Student: The target is RNA 2',3'-cyclic phosphodiesterase from Chloroflexus: MSQTPPAEPTLRLFIALELPQPVRDELKRIQQRLQGHSRAARWTDPTGMHLTLHFLGETPERLVEPLLTGLRSVSAPALSLTLDRLGCFPANGALRVVWVGLRGDLAALATLHRSLATVIQSLGLPTETRPFVPHITLARARPNATAADLRALRTALDTVAPQSLTWQSDSPRLFRSQLTPRGAVYTVLG

The starting nanobody, numbered sequentially along its chain: QVQLVESGGGLVQPGGSLRLSCAASGSISRIYSAGWYRQAPGKQRELVAHITFSGVTKYADSVKGRFTISRDNAKNTVYLQMNSLKPEDTAVYYCNEEVRLAGPGGADPNFIENSWGQGTQVTVSS

The two are predicted to dock like this:
Amino acid sequence: MSQTPPAEPTLRLFIALELPQPVRDELKRIQQRLQGHSRAARWTDPTGMHLTLHFLGETPERLVEPLLTGLRSVSAPALSLTLDRLGCFPANGALRVVWVGLRGDLAALATLHRSLATVIQSLGLPTETRPFVPHITLARARPNATAADLRALRTALDTVAPQSLTWQSDSPRLFRSQLTPRGAVYTVLG
Amino acid sequence: QVQLVESGGGLVQPGGSLRLSCAASGSISRIYSAGWYRQAPGKQRELVAHITFSGVTKYADSVKGRFTISRDNAKNTVYLQMNSLKPEDTAVYYCNEEVRLAGPGGADPNFIENSWGQGTQVTVSS
């Protein structure tokens, strides 16, 4: 016996809609307005912002091509989406995440989310069971943020509103996420 | 706040068995991946066993066939069944979990945190 069978290789995958540059620019403007609260929160790099539909986690690499085939088979008409209002999680208590909500063709977006869930499940992969609520994450609370810093940020969210910027969505893409000491690095696989 | 609590460690004779548990608590909705790591005095922390969201498992060569990682998603708990224990398995065992915070539904990776437990001592000795 000269060797042990190798572990099955995996990639950290998610499925998301990309954001056009004008939307990314508006999200950056919102973050800049909140920069006084950077002790409370680490702001998401605008180039890494997505409208995430499904997070698959570490997934067998052999499933990448079937996933790509499944994504292409899903009917994904262009959806009219508009930035809505800022929100945070949790709604009460120590803030952990800041996000911007969406309005527009949300019923069609939910249908796309379900169609993609069917593809994922057909490959034997699990999906989220909670109701889908579309959003784009702007920031995460820092581990060392004080309660006072977080309360100030929560209050500041009421003072900033996104422009009513509307766009047409593109087809969903499969992304690889690689965690590095400097943060997550995303690669579009298809 | 997300907290991971290991339990199930202790003193056991060679050849014995222990079952470690890692329970995640706080405002979370799901565990994506989880692993057990161990660190003996004077040594680096090493991976013992890992399980992904998709169910793919991986084991260190030194424990393969003796240890089994499993998960109970309803309890947000991950287990390590350790059989045929050897003195070389003596170490502090740590769990590490990639957890999804409760929040707006959906699978936004920005709601995912990687957390470590405090550790539980396993001692295999006559």

All structures and binding effects here come from computation, not measurement.

Would the G106→R/F111→Y mutant bind the target less well than the starting design?

Tutor: Yes, it is predicted to bind far less well. In CDR3, G106 only grazes the target, while F111 rests against target F89, V97 and H135. The mutant has no reliable pose, so whether the bulky arginine or the added hydroxyl is responsible stays open.

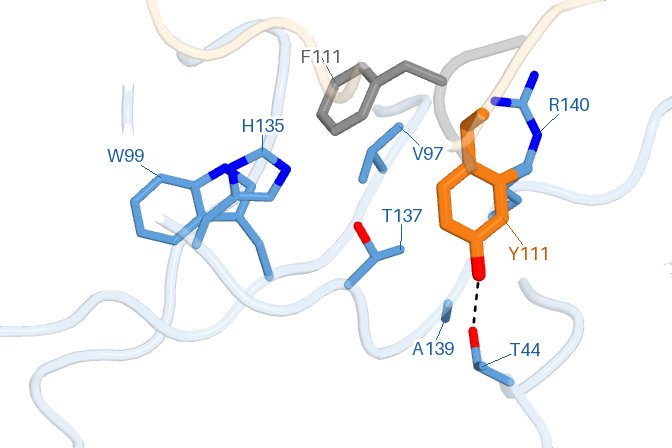
F111→Y near target V97, W99 and H135, with the old side chain gray, the new one orange and target residues blue. Each close-up shows one of several predicted models, with close polar atoms joined by dashes; the text counts only contacts that most of the models share.

Student: How does P104→S/E113→Q change affinity for the target?

Tutor: It probably lowers it. In CDR3, P104 sits against target W99, V133 and H135, whereas serine just brushes target F89. E113 forms salt bridges with target R96 and R140, but neutral glutamine finds no steady partner. Losing either the ring or the charge could matter, and the starting design remains the current lead.

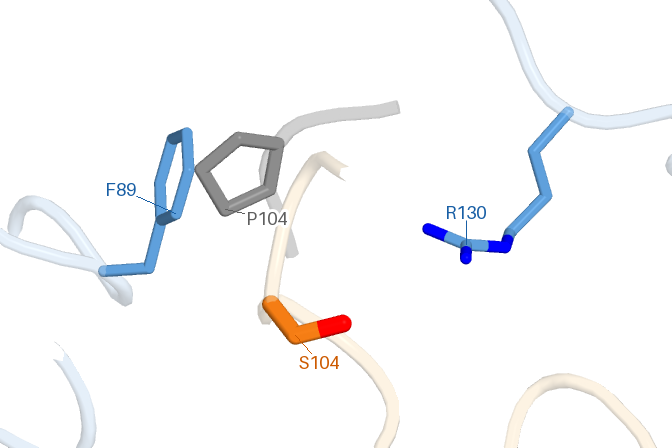
P104→S near target F89 and R130, with the old binder laid onto the new pose.

Student: I'd welcome your opinion on whether V56→I/A102→G pushes affinity up or down.

Tutor: Up, by prediction, making this the current lead. In CDR2, isoleucine keeps valine's contacts with target T10 and P60 and also reaches target E8. In CDR3, glycine gives up most of alanine's contact with target F89. The pose shifts, and binder R100 settles against target E128. Fuller packing or a more flexible loop could explain the gain.

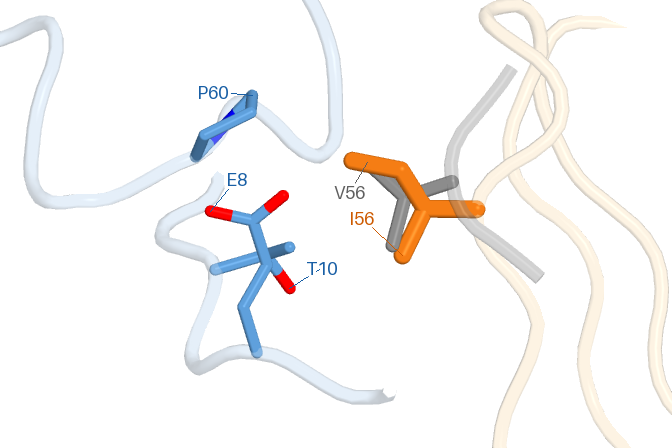
V56→I beside target E8, T10 and P60.

Student: Would G105→Y/E113→Y bind less well than the current lead?

Tutor: Yes, weaker binding is expected. G105 in CDR3 hardly meets the target, while tyrosine there lies against target F89, W99, V133 and H135. However, Y113 trades the salt bridge with target R96 for packing on target R140, and the shifted binder loses backbone hydrogen bonds to target R130. The new aromatic contacts apparently do not compensate.

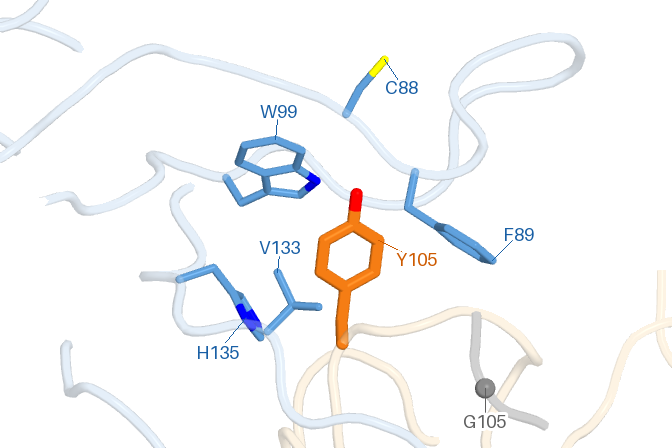
G105→Y among target F89, W99, V133 and H135, with the old binder laid onto the new pose.

Student: What does R100→V/G102→A do to affinity?

Tutor: It probably lowers it. Restoring alanine in CDR3 restores packing on target F89. But R100 lies along target E128 and forms a salt bridge with it, which short, uncharged valine cannot do. That loss may outweigh removing a positive charge near target R130, though the pose also moves.

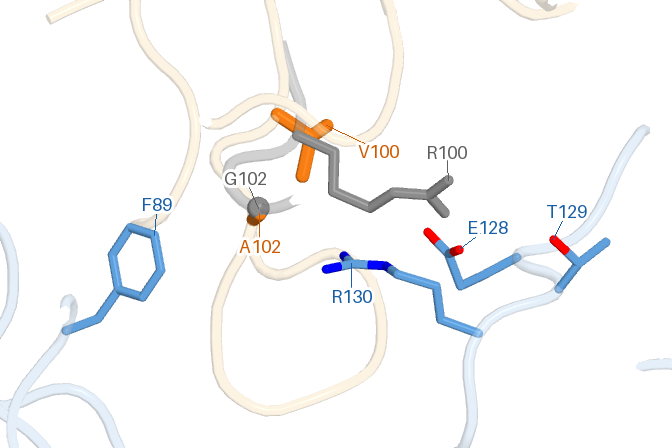
R100→V/G102→A near target F89, E128 and R130.

Student: Does F53→Y/S54→T/D108→G push affinity up or down?

Tutor: Up, in the model, so it becomes the current lead. In CDR2, tyrosine keeps phenylalanine's contact with target P126, and threonine lightly touches target P60, G124 and L125, where serine had no steady partner. In CDR3, glycine gives up D108's packing on target F89 and backbone hydrogen bond to target R130. Meanwhile, binder Y32 gains contact with target L56, and binder N110 a backbone hydrogen bond to target H135. No single mutation can take the credit.

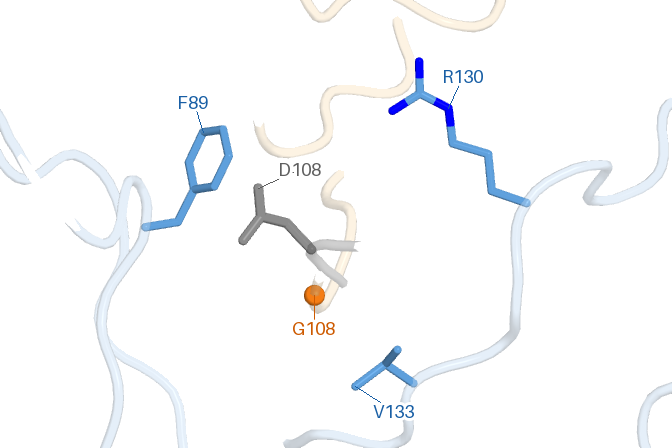
D108→G near target F89, R130 and V133.

Student: Would S27→N/I112→A bind less well than the current lead?

Tutor: Yes, the prediction is weaker binding. Position 27 in CDR1 only skims the target with either residue. At 112 in CDR3, alanine keeps the backbone hydrogen bond to target R140 but loses isoleucine's packing on target F55. Binder E98 also leaves that ring as the pose shifts, so uncovering it is a plausible cost.

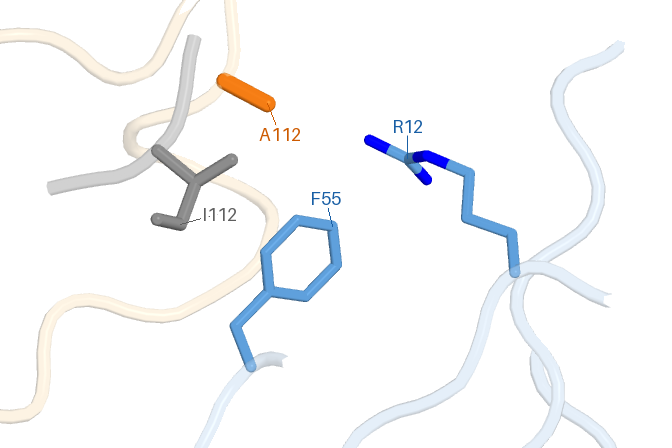
I112→A near target R12 and F55.

Student: How does R100→H/G108→S change affinity?

Tutor: It probably lowers it sharply. Both CDR3 residues gain hydrogen bonds, histidine to target R130 and serine to target T137. Yet arginine's packing and salt bridge with target E128 disappear, and binder P109 slips off target W99 and V133. The new polar contacts seem a poor exchange.

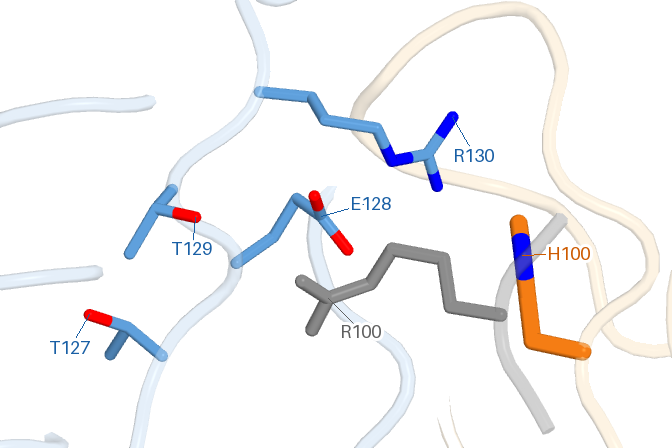
R100→H near target E128 and R130.

Student: What is your view of L101→P/G102→A, up or down?

Tutor: Far down, according to the prediction. L101 in CDR3 rests on target F89, but proline merely grazes target R130, and alanine holds no steady contact where glycine had faint ones. Binder P109 again leaves target W99 and V133. Both mutations restrict the backbone, which may keep the loop from fitting.

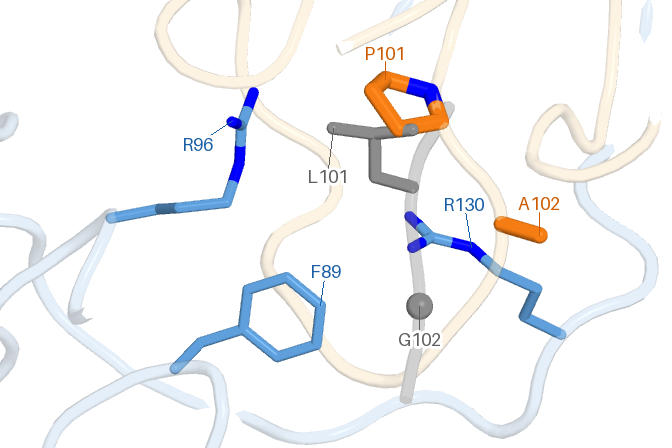
L101→P/G102→A near target F89, R96 and R130.

Student: Would S29→T/E113→L bind less well than the current lead?

Tutor: Yes, it is modelled as weaker. In CDR1, threonine touches target R130 just as serine does. L113 loses the salt bridge to target R96, and the pose shifts. Glutamine, tyrosine and leucine at 113 all appear in weaker mutants, suggesting that the negative charge matters, although none is tested alone.

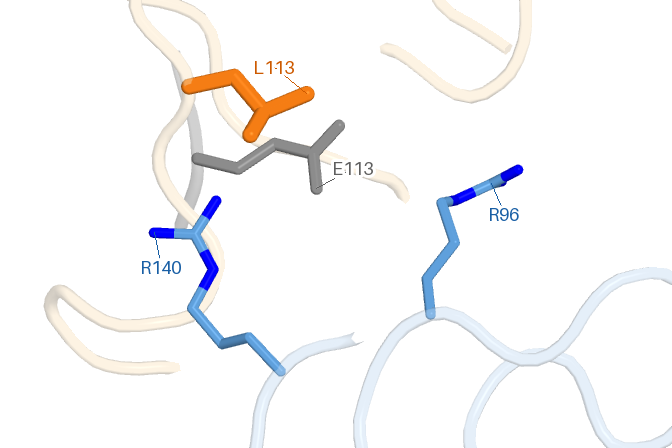
E113→L near target R96 and R140.

Student: How does R30→E/T54→Q/R100→K affect affinity?

Tutor: It probably lowers it greatly. R30 in CDR1 lies on target P126 and hydrogen-bonds to the backbone of target T127. Glutamate holds neither contact, perhaps repelled by target E128. Q54 reaches further than threonine, hydrogen-bonding to the backbone of target L56 and E58. K100 keeps the salt bridge to target E128 but loses the packing and sits near positive target R130. The pose shifts, and the cause cannot be narrowed to one mutation.

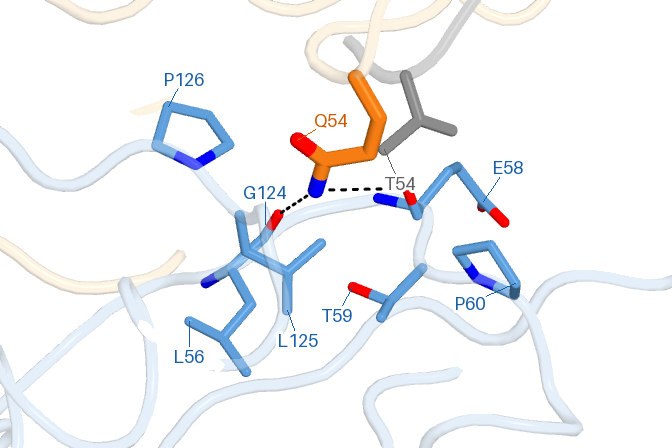
T54→Q near target L56, E58 and L125.

Student: Would you say Y53→F/P109→K moves affinity up or down?

Tutor: Steeply down, by prediction, with no trustworthy pose. In the current lead, Y53 contacts target P126, and P109 in CDR3 nestles against target W99, V133 and H135. Phenylalanine at 53 is compatible with a pose in earlier designs, so suspicion falls on lysine, which brings a long, charged chain to a largely nonpolar patch.

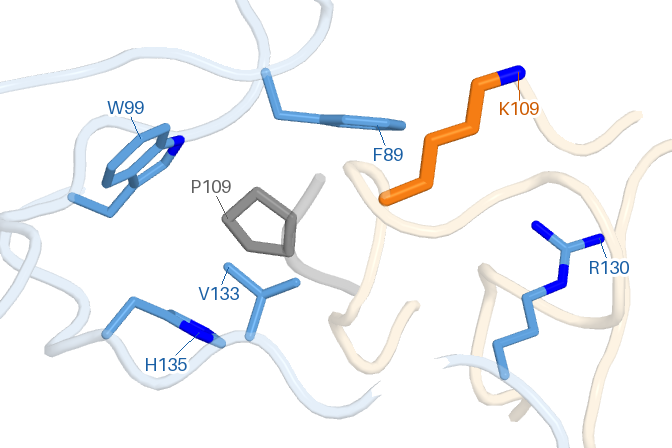
P109→K near target W99, V133 and H135, with the mutant laid onto the earlier design's pose.

Student: Would S29→T/R30→I bind less well than the current lead?

Tutor: No, it is predicted to bind better and becomes the current lead. In CDR1, T29 keeps serine's contact with target R130 and adds packing and a hydrogen bond with target E128. I30 exchanges arginine's hydrogen bond for packing along target P126, T127 and E128. S29→T also appears in a weaker mutant, so it may need isoleucine beside it, or E113→L may have masked its benefit. Binder R100 loses its salt bridge while staying against target E128, so that charge pairing seems dispensable here.

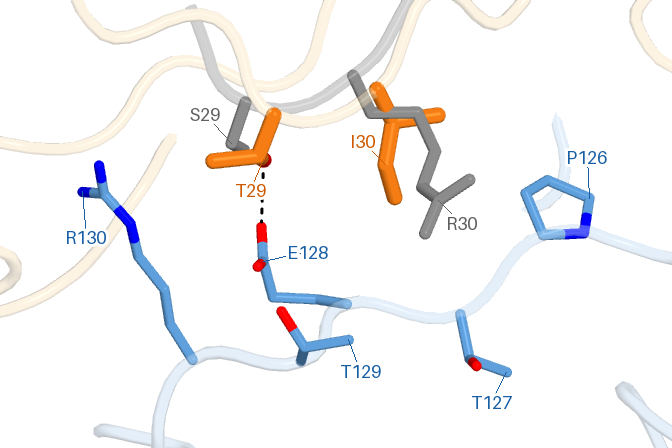
S29→T/R30→I along target P126, T127, E128 and R130.

Student: How does S33→N/G103→P change affinity?

Tutor: It probably lowers it a great deal. N33 in CDR1 just reaches target E58, where serine has no steady contact. In CDR3, proline packs against target F89, W99 and H135, but glycine's backbone hydrogen bond to target R130 is gone. The pose shifts, pulling binder T29 off target R130 and binder I30 off target P126.

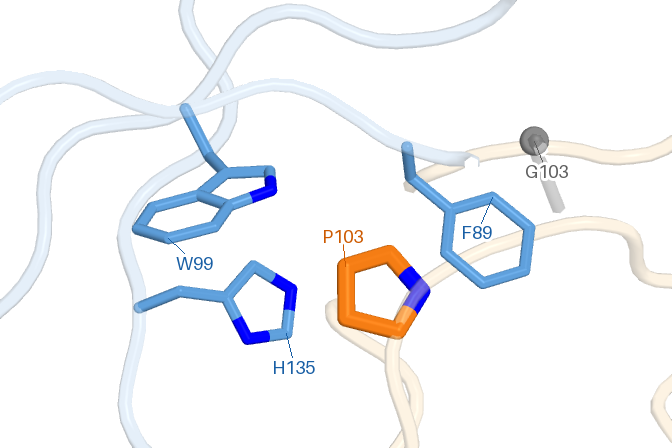
G103→P near target F89, W99 and H135, with the old binder laid onto the new pose.

Student: I'd welcome your opinion on whether L101→I/G103→P pushes affinity up or down.

Tutor: Well down, the model suggests. Isoleucine at 101 lies on target R96, whereas leucine lies on target F89. P103 contacts target F89 and H135, again losing the hydrogen bond, and the same CDR1 contacts vanish. With different partner mutations giving similar results, the rigid proline is the likely cause.

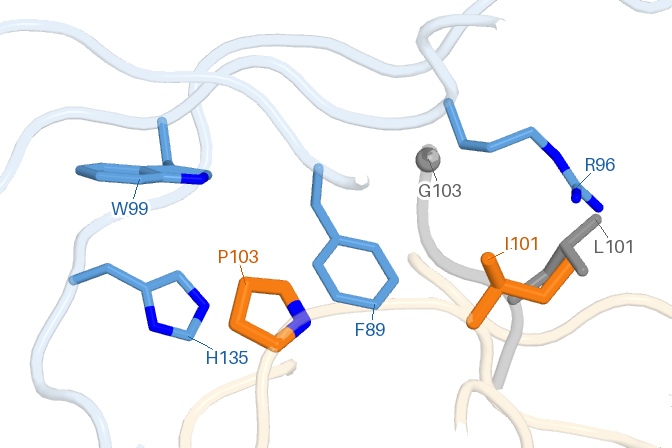
L101→I/G103→P near target F89, R96 and H135, with the old binder laid onto the new pose.

Student: Which design is best overall?

Tutor: The one carrying S29→T/R30→I/F53→Y/S54→T/V56→I/A102→G/D108→G. It is predicted to bind far better than the start, with a confidently modelled interface.

Its sequence is: QVQLVESGGGLVQPGGSLRLSCAASGSITIIYSAGWYRQAPGKQRELVAHITYTGITKYADSVKGRFTISRDNAKNTVYLQMNSLKPEDTAVYYCNEEVRLGGPGGAGPNFIENSWGQGTQVTVSS

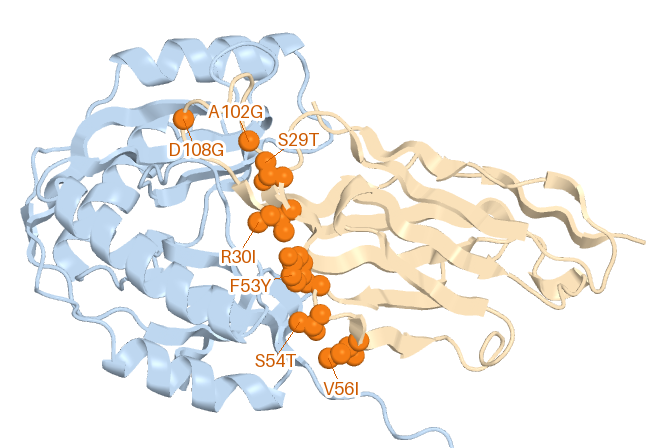
The whole final complex, with the target pale blue, the binder pale orange and side chains that differ from the start as orange spheres.

Student: What does this target want from a binder?

Tutor: The predictions favor close, largely nonpolar packing. In CDR1 and CDR2, that means threonine at 29 and isoleucine at 30 along target P126 to R130, aromatic rings at 32 and 53 against target P126, and threonine at 54 and isoleucine at 56 by target P60.

In CDR3, they favor L101, P109 and F111 on the patch formed by target F89, V97, W99, V133 and H135, with I112 covering target F55. Glutamates at 98 and 113 pair with target R12 and R96, arginine at 100 lies along target E128, and glycines at 102, 103 and 108 may let the loop fit.

They argue against proline at 101 or 103, lysine at 109, glutamate at 30, shortening 112 and removing the charge at 113, although each is seen only alongside other mutations. Added contacts seem to count for little when the binder shifts and loses those it already has.